# Substitution by substitution: a minibinder against a Cloacibacillus protein

The target was a ribosomal protein eL8/eL30/eS12/Gadd45 domain-containing protein from Cloacibacillus: MRACGGEILGTLGMARRAGALLVGQDKVLAALKSGGRYVVFVTCDCAANVTRRLEAAAGRGRADIILIKGTDRAGLGAALGLTAAQTAALPAESGFVKKIHTICDRSDANE

The starting design was a helical minibinder of 74 residues: SEDEIAARFVSFAIDNAVDRGEAGARLAEKLKELERSGASLEGLRRVARELSPEEREILRDILEEFLEEEEAAQ

Structure prediction before any mutation:
Amino acid sequence: MRACGGEILGTLGMARRAGALLVGQDKVLAALKSGGRYVVFVTCDCAANVTRRLEAAAGRGRADIILIKGTDRAGLGAALGLTAAQTAALPAESGFVKKIHTICDRSDANE
Amino acid sequence: SEDEIAARFVSFAIDNAVDRGEAGARLAEKLKELERSGASLEGLRRVARELSPEEREILRDILEEFLEEEEAAQ
């Protein structure tokens, strides 16, 4: 599981406003079962049973799960205009995913 | 005891309600208040009586998940 800092939260907020972001375990699990390729985001306090379900639904294949470092449910919720959220997803080919990887790669280089 | 099981369920339910939409978020907040005042079976029953139909459906789904997790732990 890759970890990225909270710098990606702004991009996730833009993705939500654009209608591209799947939010919450129900929508994310349904999307993973549909067979598309996704990048999944989880908070530091994402429930263990939810994480297990996400991993199982993604199979052993190519769904990537990214931990948002230093971010709890309230933090992700605030970025999305919600009270709380612990998981979200984007289609793997989304331009928002490319931006997120660029942000993560810059942060990794600075470490 | 029933109160110990109720407390475990309330903690589990908070974690599983938070990302089930606005109704799930409202349910999670109500359960957090119950937890702070000392979760008990009677307290849980009181909260359940005041839930909206949507919140109650979410709680029912979470209860089924909780029971599956408890059986898997045996």

All structures and outcomes here were computed, and none was tested by experiment.

The target's site combined arginines (Arg52, Arg53, Arg73), polar amides (Gln25, Asn49, Gln86) and the acidic Asp26. From the binder's first helix, Phe12 and Asn16 met target Asn49, while Asp15 formed a salt bridge with target Arg73. The following loop, carrying Val18, Asp19 and Arg20, lay against target Gly24, Gln25, Asp26 and Gln86. In the binder's fourth helix, Glu65 and Glu69 paired with target Arg53 and Arg52, respectively.

## Round 1: Val18→Met + Asp19→Pro + Glu65→Gln

Together, these substitutions gave a large predicted loss against the starting design. The variant could not be placed reliably on the target. Proline cannot reproduce Asp19's hydrogen bonds to target Gln25, and glutamine lacks the charge that paired Glu65 with target Arg53. Either could have mattered, as could the longer methionine near target Gln86.

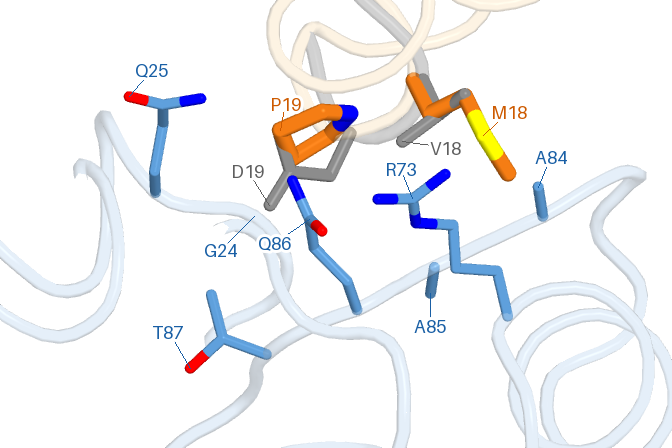
Asp19→Pro and Val18→Met laid onto the earlier design's pose, with old side chains gray, new ones orange and target residues, including Gly24, Gln25 and Gln86, blue. In every panel, a dashed line is a polar contact in that particular model; the description keeps to bonds found in a majority of the models.

## Round 2: Glu69→Met

Glu69→Met brought a predicted loss, leaving the starting design in place. The glutamate had rested against target Asn49 and paired with target Arg52. No dependable complex emerged with methionine, so the missing charge is only a plausible cause.

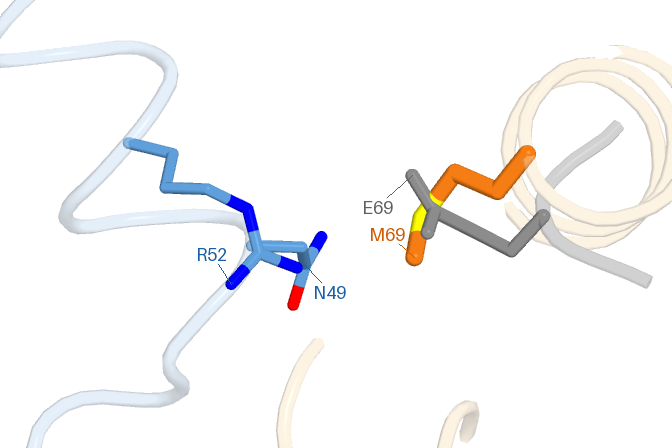
Glu69→Met with target Asn49 and Arg52.

## Round 3: Ala13→Gly

Ala13→Gly produced a predicted gain and became the best design so far. Neither residue at this first-helix position made lasting contact with the target, so the contacts do not explain the result.

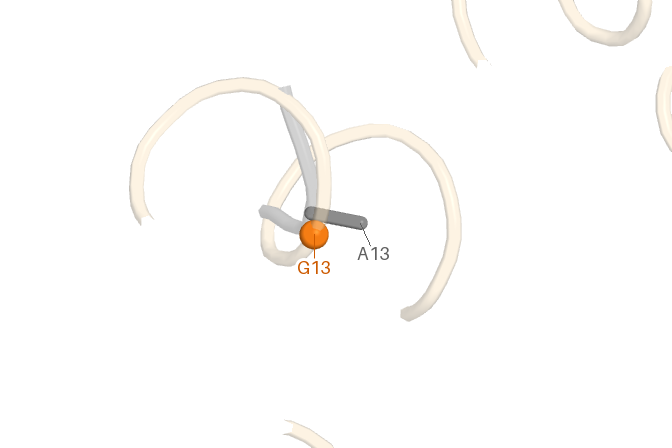
Ala13→Gly, with no target residue close enough to draw.

## Round 4: Val18→Asp

A large predicted gain followed Val18→Asp, which was carried forward with Gly13. In the preceding design, this loop valine had simply leaned on target Arg73. Aspartate formed a salt bridge with that arginine, hydrogen-bonded to target Gln86 and touched target Ala84. A carboxylate probably suited these charged and polar neighbours better than a hydrocarbon of similar size. Binder Asp15 and Asp19 also rearranged their contacts, with Asp19 reaching the backbone of target Gln86.

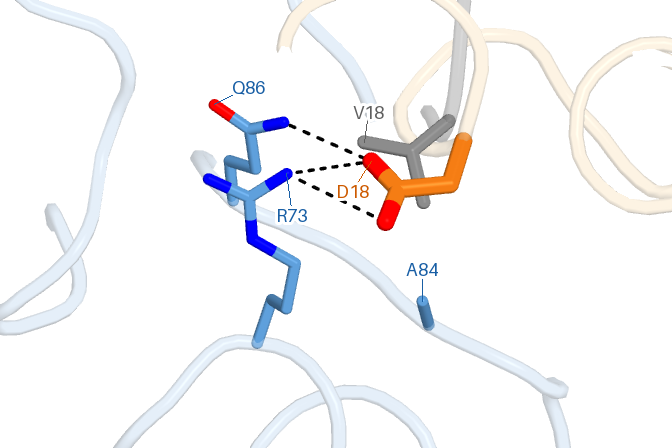
Val18→Asp with target Arg73, Ala84 and Gln86.

## Round 5: Phe12→Leu

Phe12→Leu was set aside after a large predicted loss. The ring had lain against target Asn49, and the variant's placement was uncertain. A flat aromatic face may cover an amide better than branched leucine does.

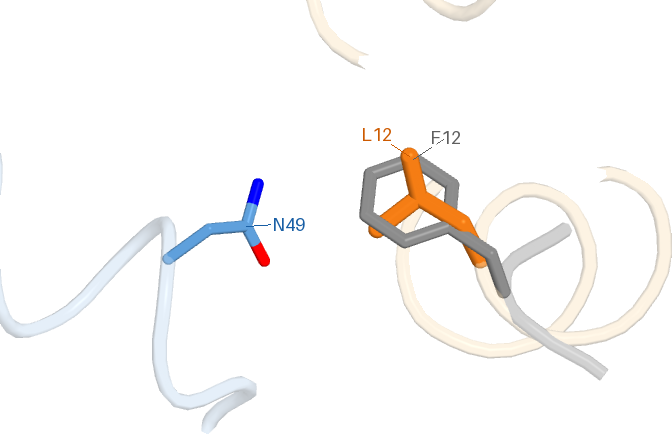
Phe12→Leu with target Asn49.

## Round 6: Ala25→Met + Glu65→Ser + Leu67→Arg

This combination yielded a predicted gain and became the best design so far. In the binder's second helix, Met25 kept alanine's contact with target Thr83 and extended to Ala84. Ser65 only grazed target Asn49 and Arg53, giving up a salt bridge but also removing a negative charge near target Asp26. Binder position 67 had no stable target contact before or after.

Elsewhere, binder Asp19 gained hydrogen bonds to target Thr87 and the Gln25 backbone, while binder Arg20 lost its bond to Gln25. Wider packing and less repulsion may both have helped, but no substitution was tested alone.

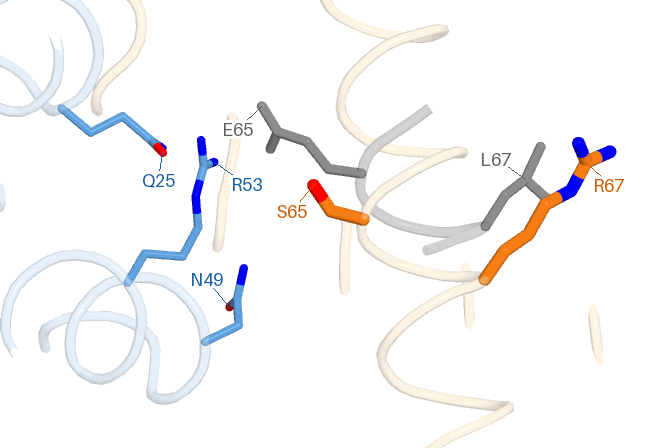
Glu65→Ser and Leu67→Arg with target Gln25, Asn49 and Arg53.

## Round 7: Ser37→Gln

Ser37→Gln left the prediction essentially unchanged and was not kept. That fits a second-helix position where neither side chain engaged the target.

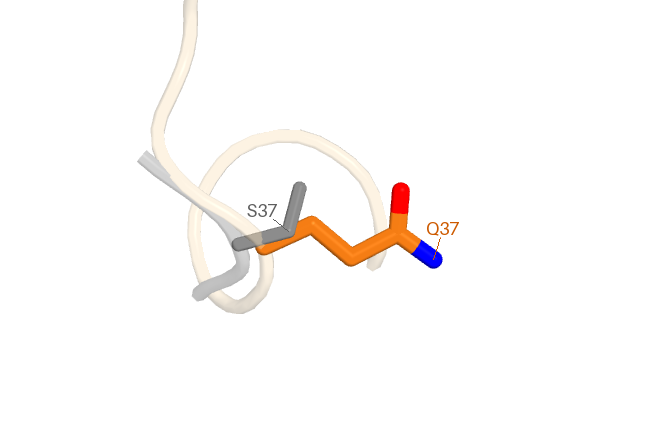
Ser37→Gln, with no target residue within drawing range.

## Round 8: Phe12→Tyr + Ile14→Leu + Glu69→Trp

The result of these substitutions was a large predicted loss. Binder Phe12 and Glu69 had both contacted target Asn49, while Ile14 had only brushed target Arg73. With no trustworthy model of the new complex, the effects of extra bulk near Asn49, lost charge and the reshaped position 14 could not be separated.

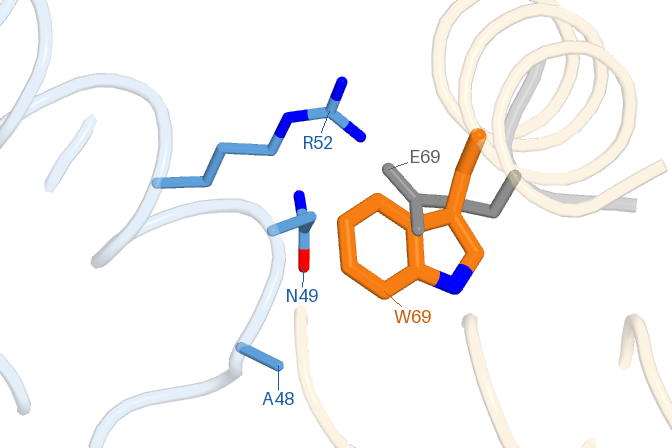
Glu69→Trp with target Ala48, Asn49 and Arg52.

## Round 9: Phe12→Leu

Tried on the round 6 design, Phe12→Leu again gave a large predicted loss. Leucine hardly reached target Asn49, and binder Asp19 lost its hydrogen bonds to target Thr87. A new salt bridge between binder Asp61 and target Arg53 did not compensate. The ring may help seat the wider interface.

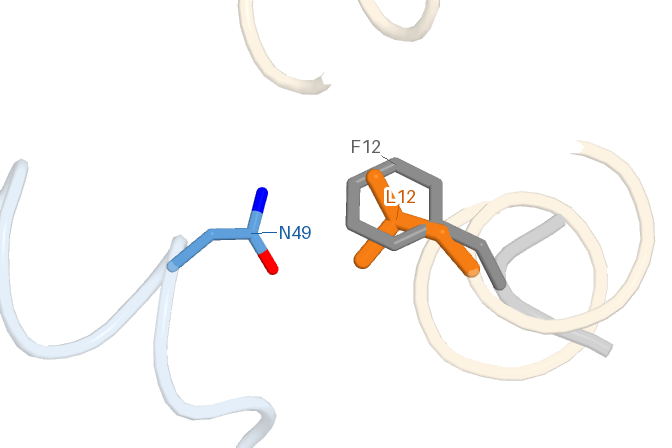
Phe12→Leu beside target Asn49.

## Round 10: Ala28→Leu

Ala28→Leu led to a large predicted loss. Neither residue held a contact with the target, yet binder Asp19 came away from target Thr87. Extra bulk in the second helix may have shifted the binding loop indirectly.

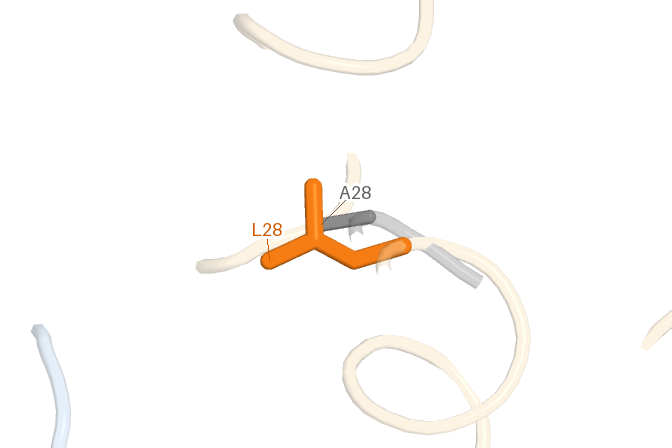
Ala28→Leu, with no target residue near enough to show.

## Round 11: Ala7→Glu

With Ala7→Glu came a predicted loss. This first-helix position had no persistent target contact in either form, leaving the result unexplained.

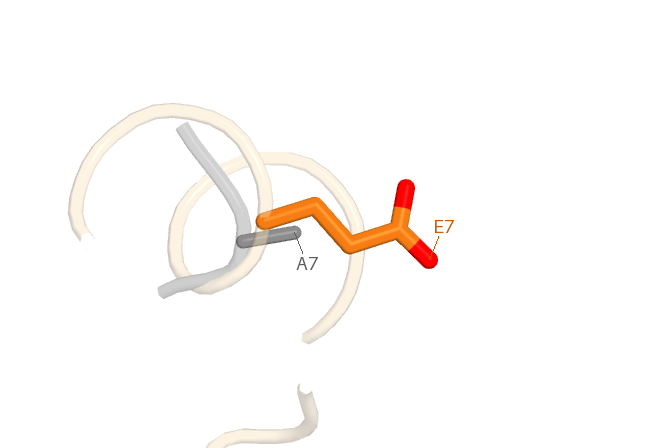
Ala7→Glu, with no target residue close enough to draw.

## Round 12: Arg20→His

Arg20→His registered a predicted loss. Histidine stayed against target Gln25 and Asp26, but a hydrogen bond replaced the salt bridge to Asp26. Being mostly uncharged at neutral pH, histidine was probably a poorer partner for that acid.

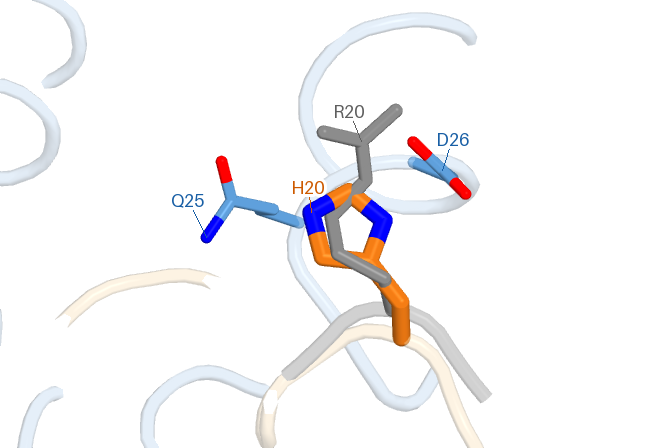
Arg20→His with target Gln25 and Asp26.

## Round 13: Glu69→Ala

Glu69→Ala caused a large predicted loss. Alanine kept neither the contact with target Asn49 nor the salt bridge to Arg52, and binder Asp19 let go of target Thr87. Glutamate's reach and charge both seemed useful here.

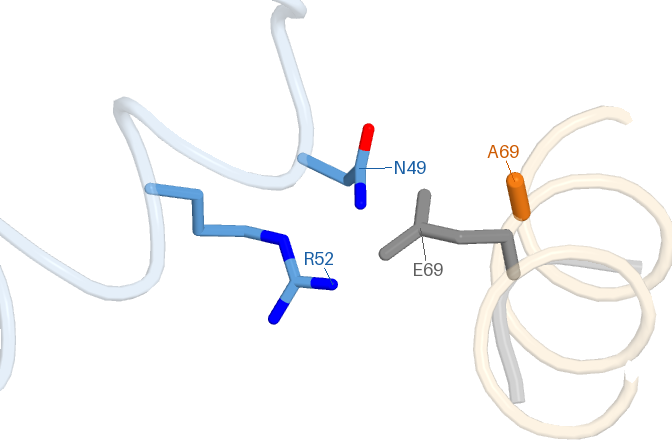
Glu69→Ala with target Asn49 and Arg52.

## Round 14: Glu69→Trp

On its own, Glu69→Trp gave a large predicted loss. Tryptophan spread across target Ala48, Asn49 and Arg52 but could not form the salt bridge, and binder Asp18 and Asp19 shed contacts. Alongside the methionine and alanine results, this suggested that hydrophobic surface could not replace the acid.

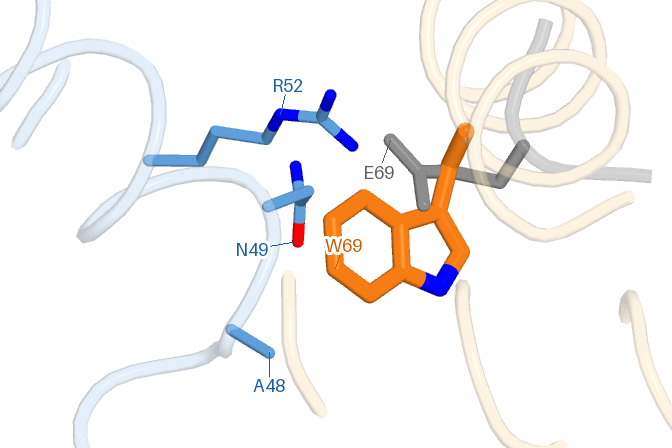
Glu69→Trp beside target Ala48, Asn49 and Arg52.

## Round 15: Asp15→Asn

A large predicted loss accompanied Asp15→Asn. Asparagine preserved the contact with target Ala47 and the backbone hydrogen bonds to target Arg73 and Gln86, but the salt bridge to Arg73 became a hydrogen bond. The binder's loop also lost contacts. Because the two side chains are nearly the same shape, charge was the likeliest explanation.

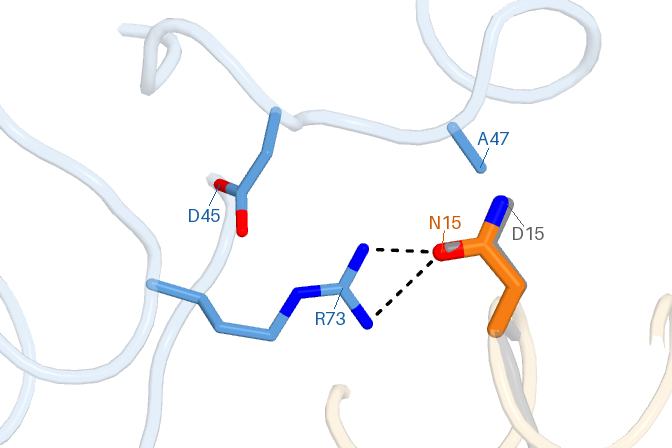
Asp15→Asn with target Asp45, Ala47 and Arg73.

## Round 16: Ala6→Val + Ala7→Glu + Ala28→Leu

These substitutions produced a large predicted loss. None of the positions contacted the target consistently, but binder Asp19 again parted from target Thr87. Ala7→Glu and Ala28→Leu had each been unfavorable alone, so the effect of Ala6→Val remained unknown.

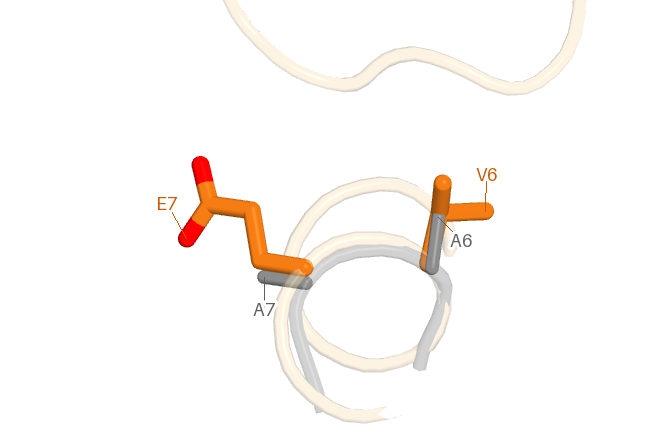
Ala6→Val and Ala7→Glu, with no target residue within drawing range.

## Round 17: Asp15→Ala

Asp15→Ala resulted in a large predicted loss. Of this position's contacts, only the backbone hydrogen bond to target Arg73 survived, and hydrogen bonding from binder Asp18 and Asp19 was disturbed. As with asparagine, removing the charge appeared costly.

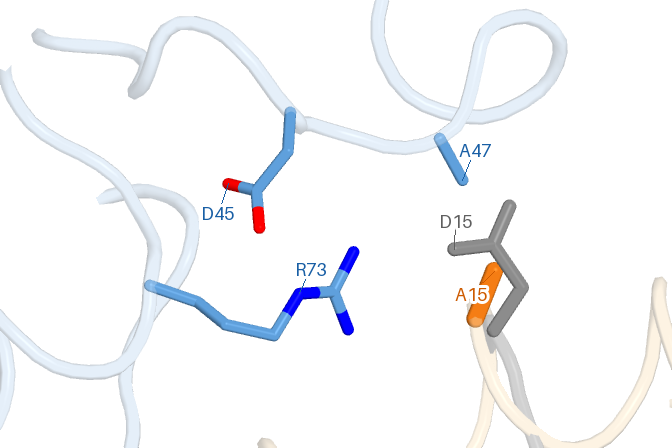
Asp15→Ala with target Asp45, Ala47 and Arg73.

## Round 18: Phe12→Leu + Lys32→Arg + Ser37→Gln

This set showed a large predicted loss, and its position on the target was unresolved. Binder Lys32 and Ser37 had made no regular target contact. Phe12→Leu, opposite target Asn49, was the probable cause, since it had done comparable damage alone.

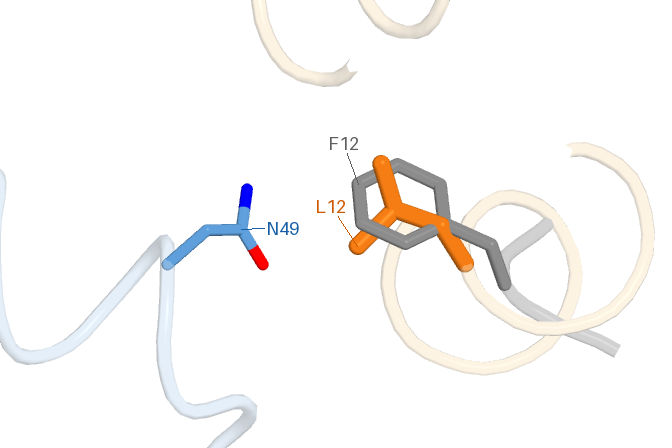
Phe12→Leu with target Asn49.

## The resulting design and what the target wants

The best design overall came from round 6: SEDEIAARFVSFGIDNADDRGEAGMRLAEKLKELERSGASLEGLRRVARELSPEEREILRDILESFREEEEAAQ

It carried Ala13→Gly + Val18→Asp + Ala25→Met + Glu65→Ser + Leu67→Arg, giving a large predicted gain over the start and a confidently modelled interface.

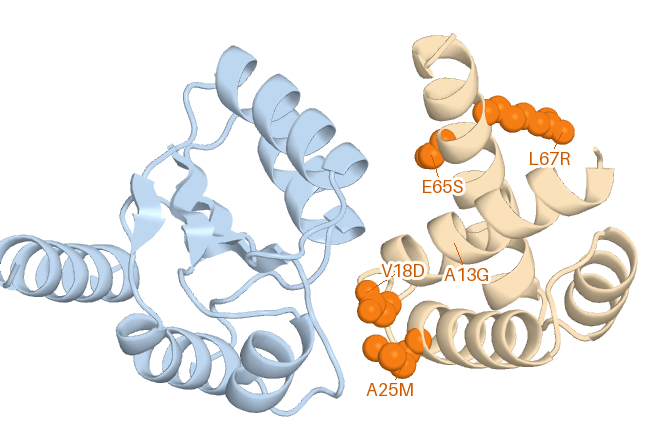
The final complex, with the target pale blue, the binder pale orange and side chains that differ from the start as orange spheres.

The predictions favor well-placed charges on the binder: aspartates at 15 and 18 for target Arg73, glutamate at 69 for target Arg52, and arginine at 20 for target Asp26. They also favor phenylalanine at 12 against target Asn49, which binder Asn16 hydrogen-bonded as well. Binder Asp19 linked the loop to target Gln25, Gln86 and Thr87. It was never changed alone, but its Thr87 contacts weakened in many unfavorable variants. Binder Met25, Ser65 and Arg67 are supported only as a group, and Gly13 helped for reasons the contacts did not reveal.

The predictions argue against neutralizing binder positions 15 or 69, shortening Arg20 to histidine, or trading the Phe12 ring for leucine. They also disfavor leucine at 28 and glutamate at 7, so even a position without target contacts cannot be assumed free to change.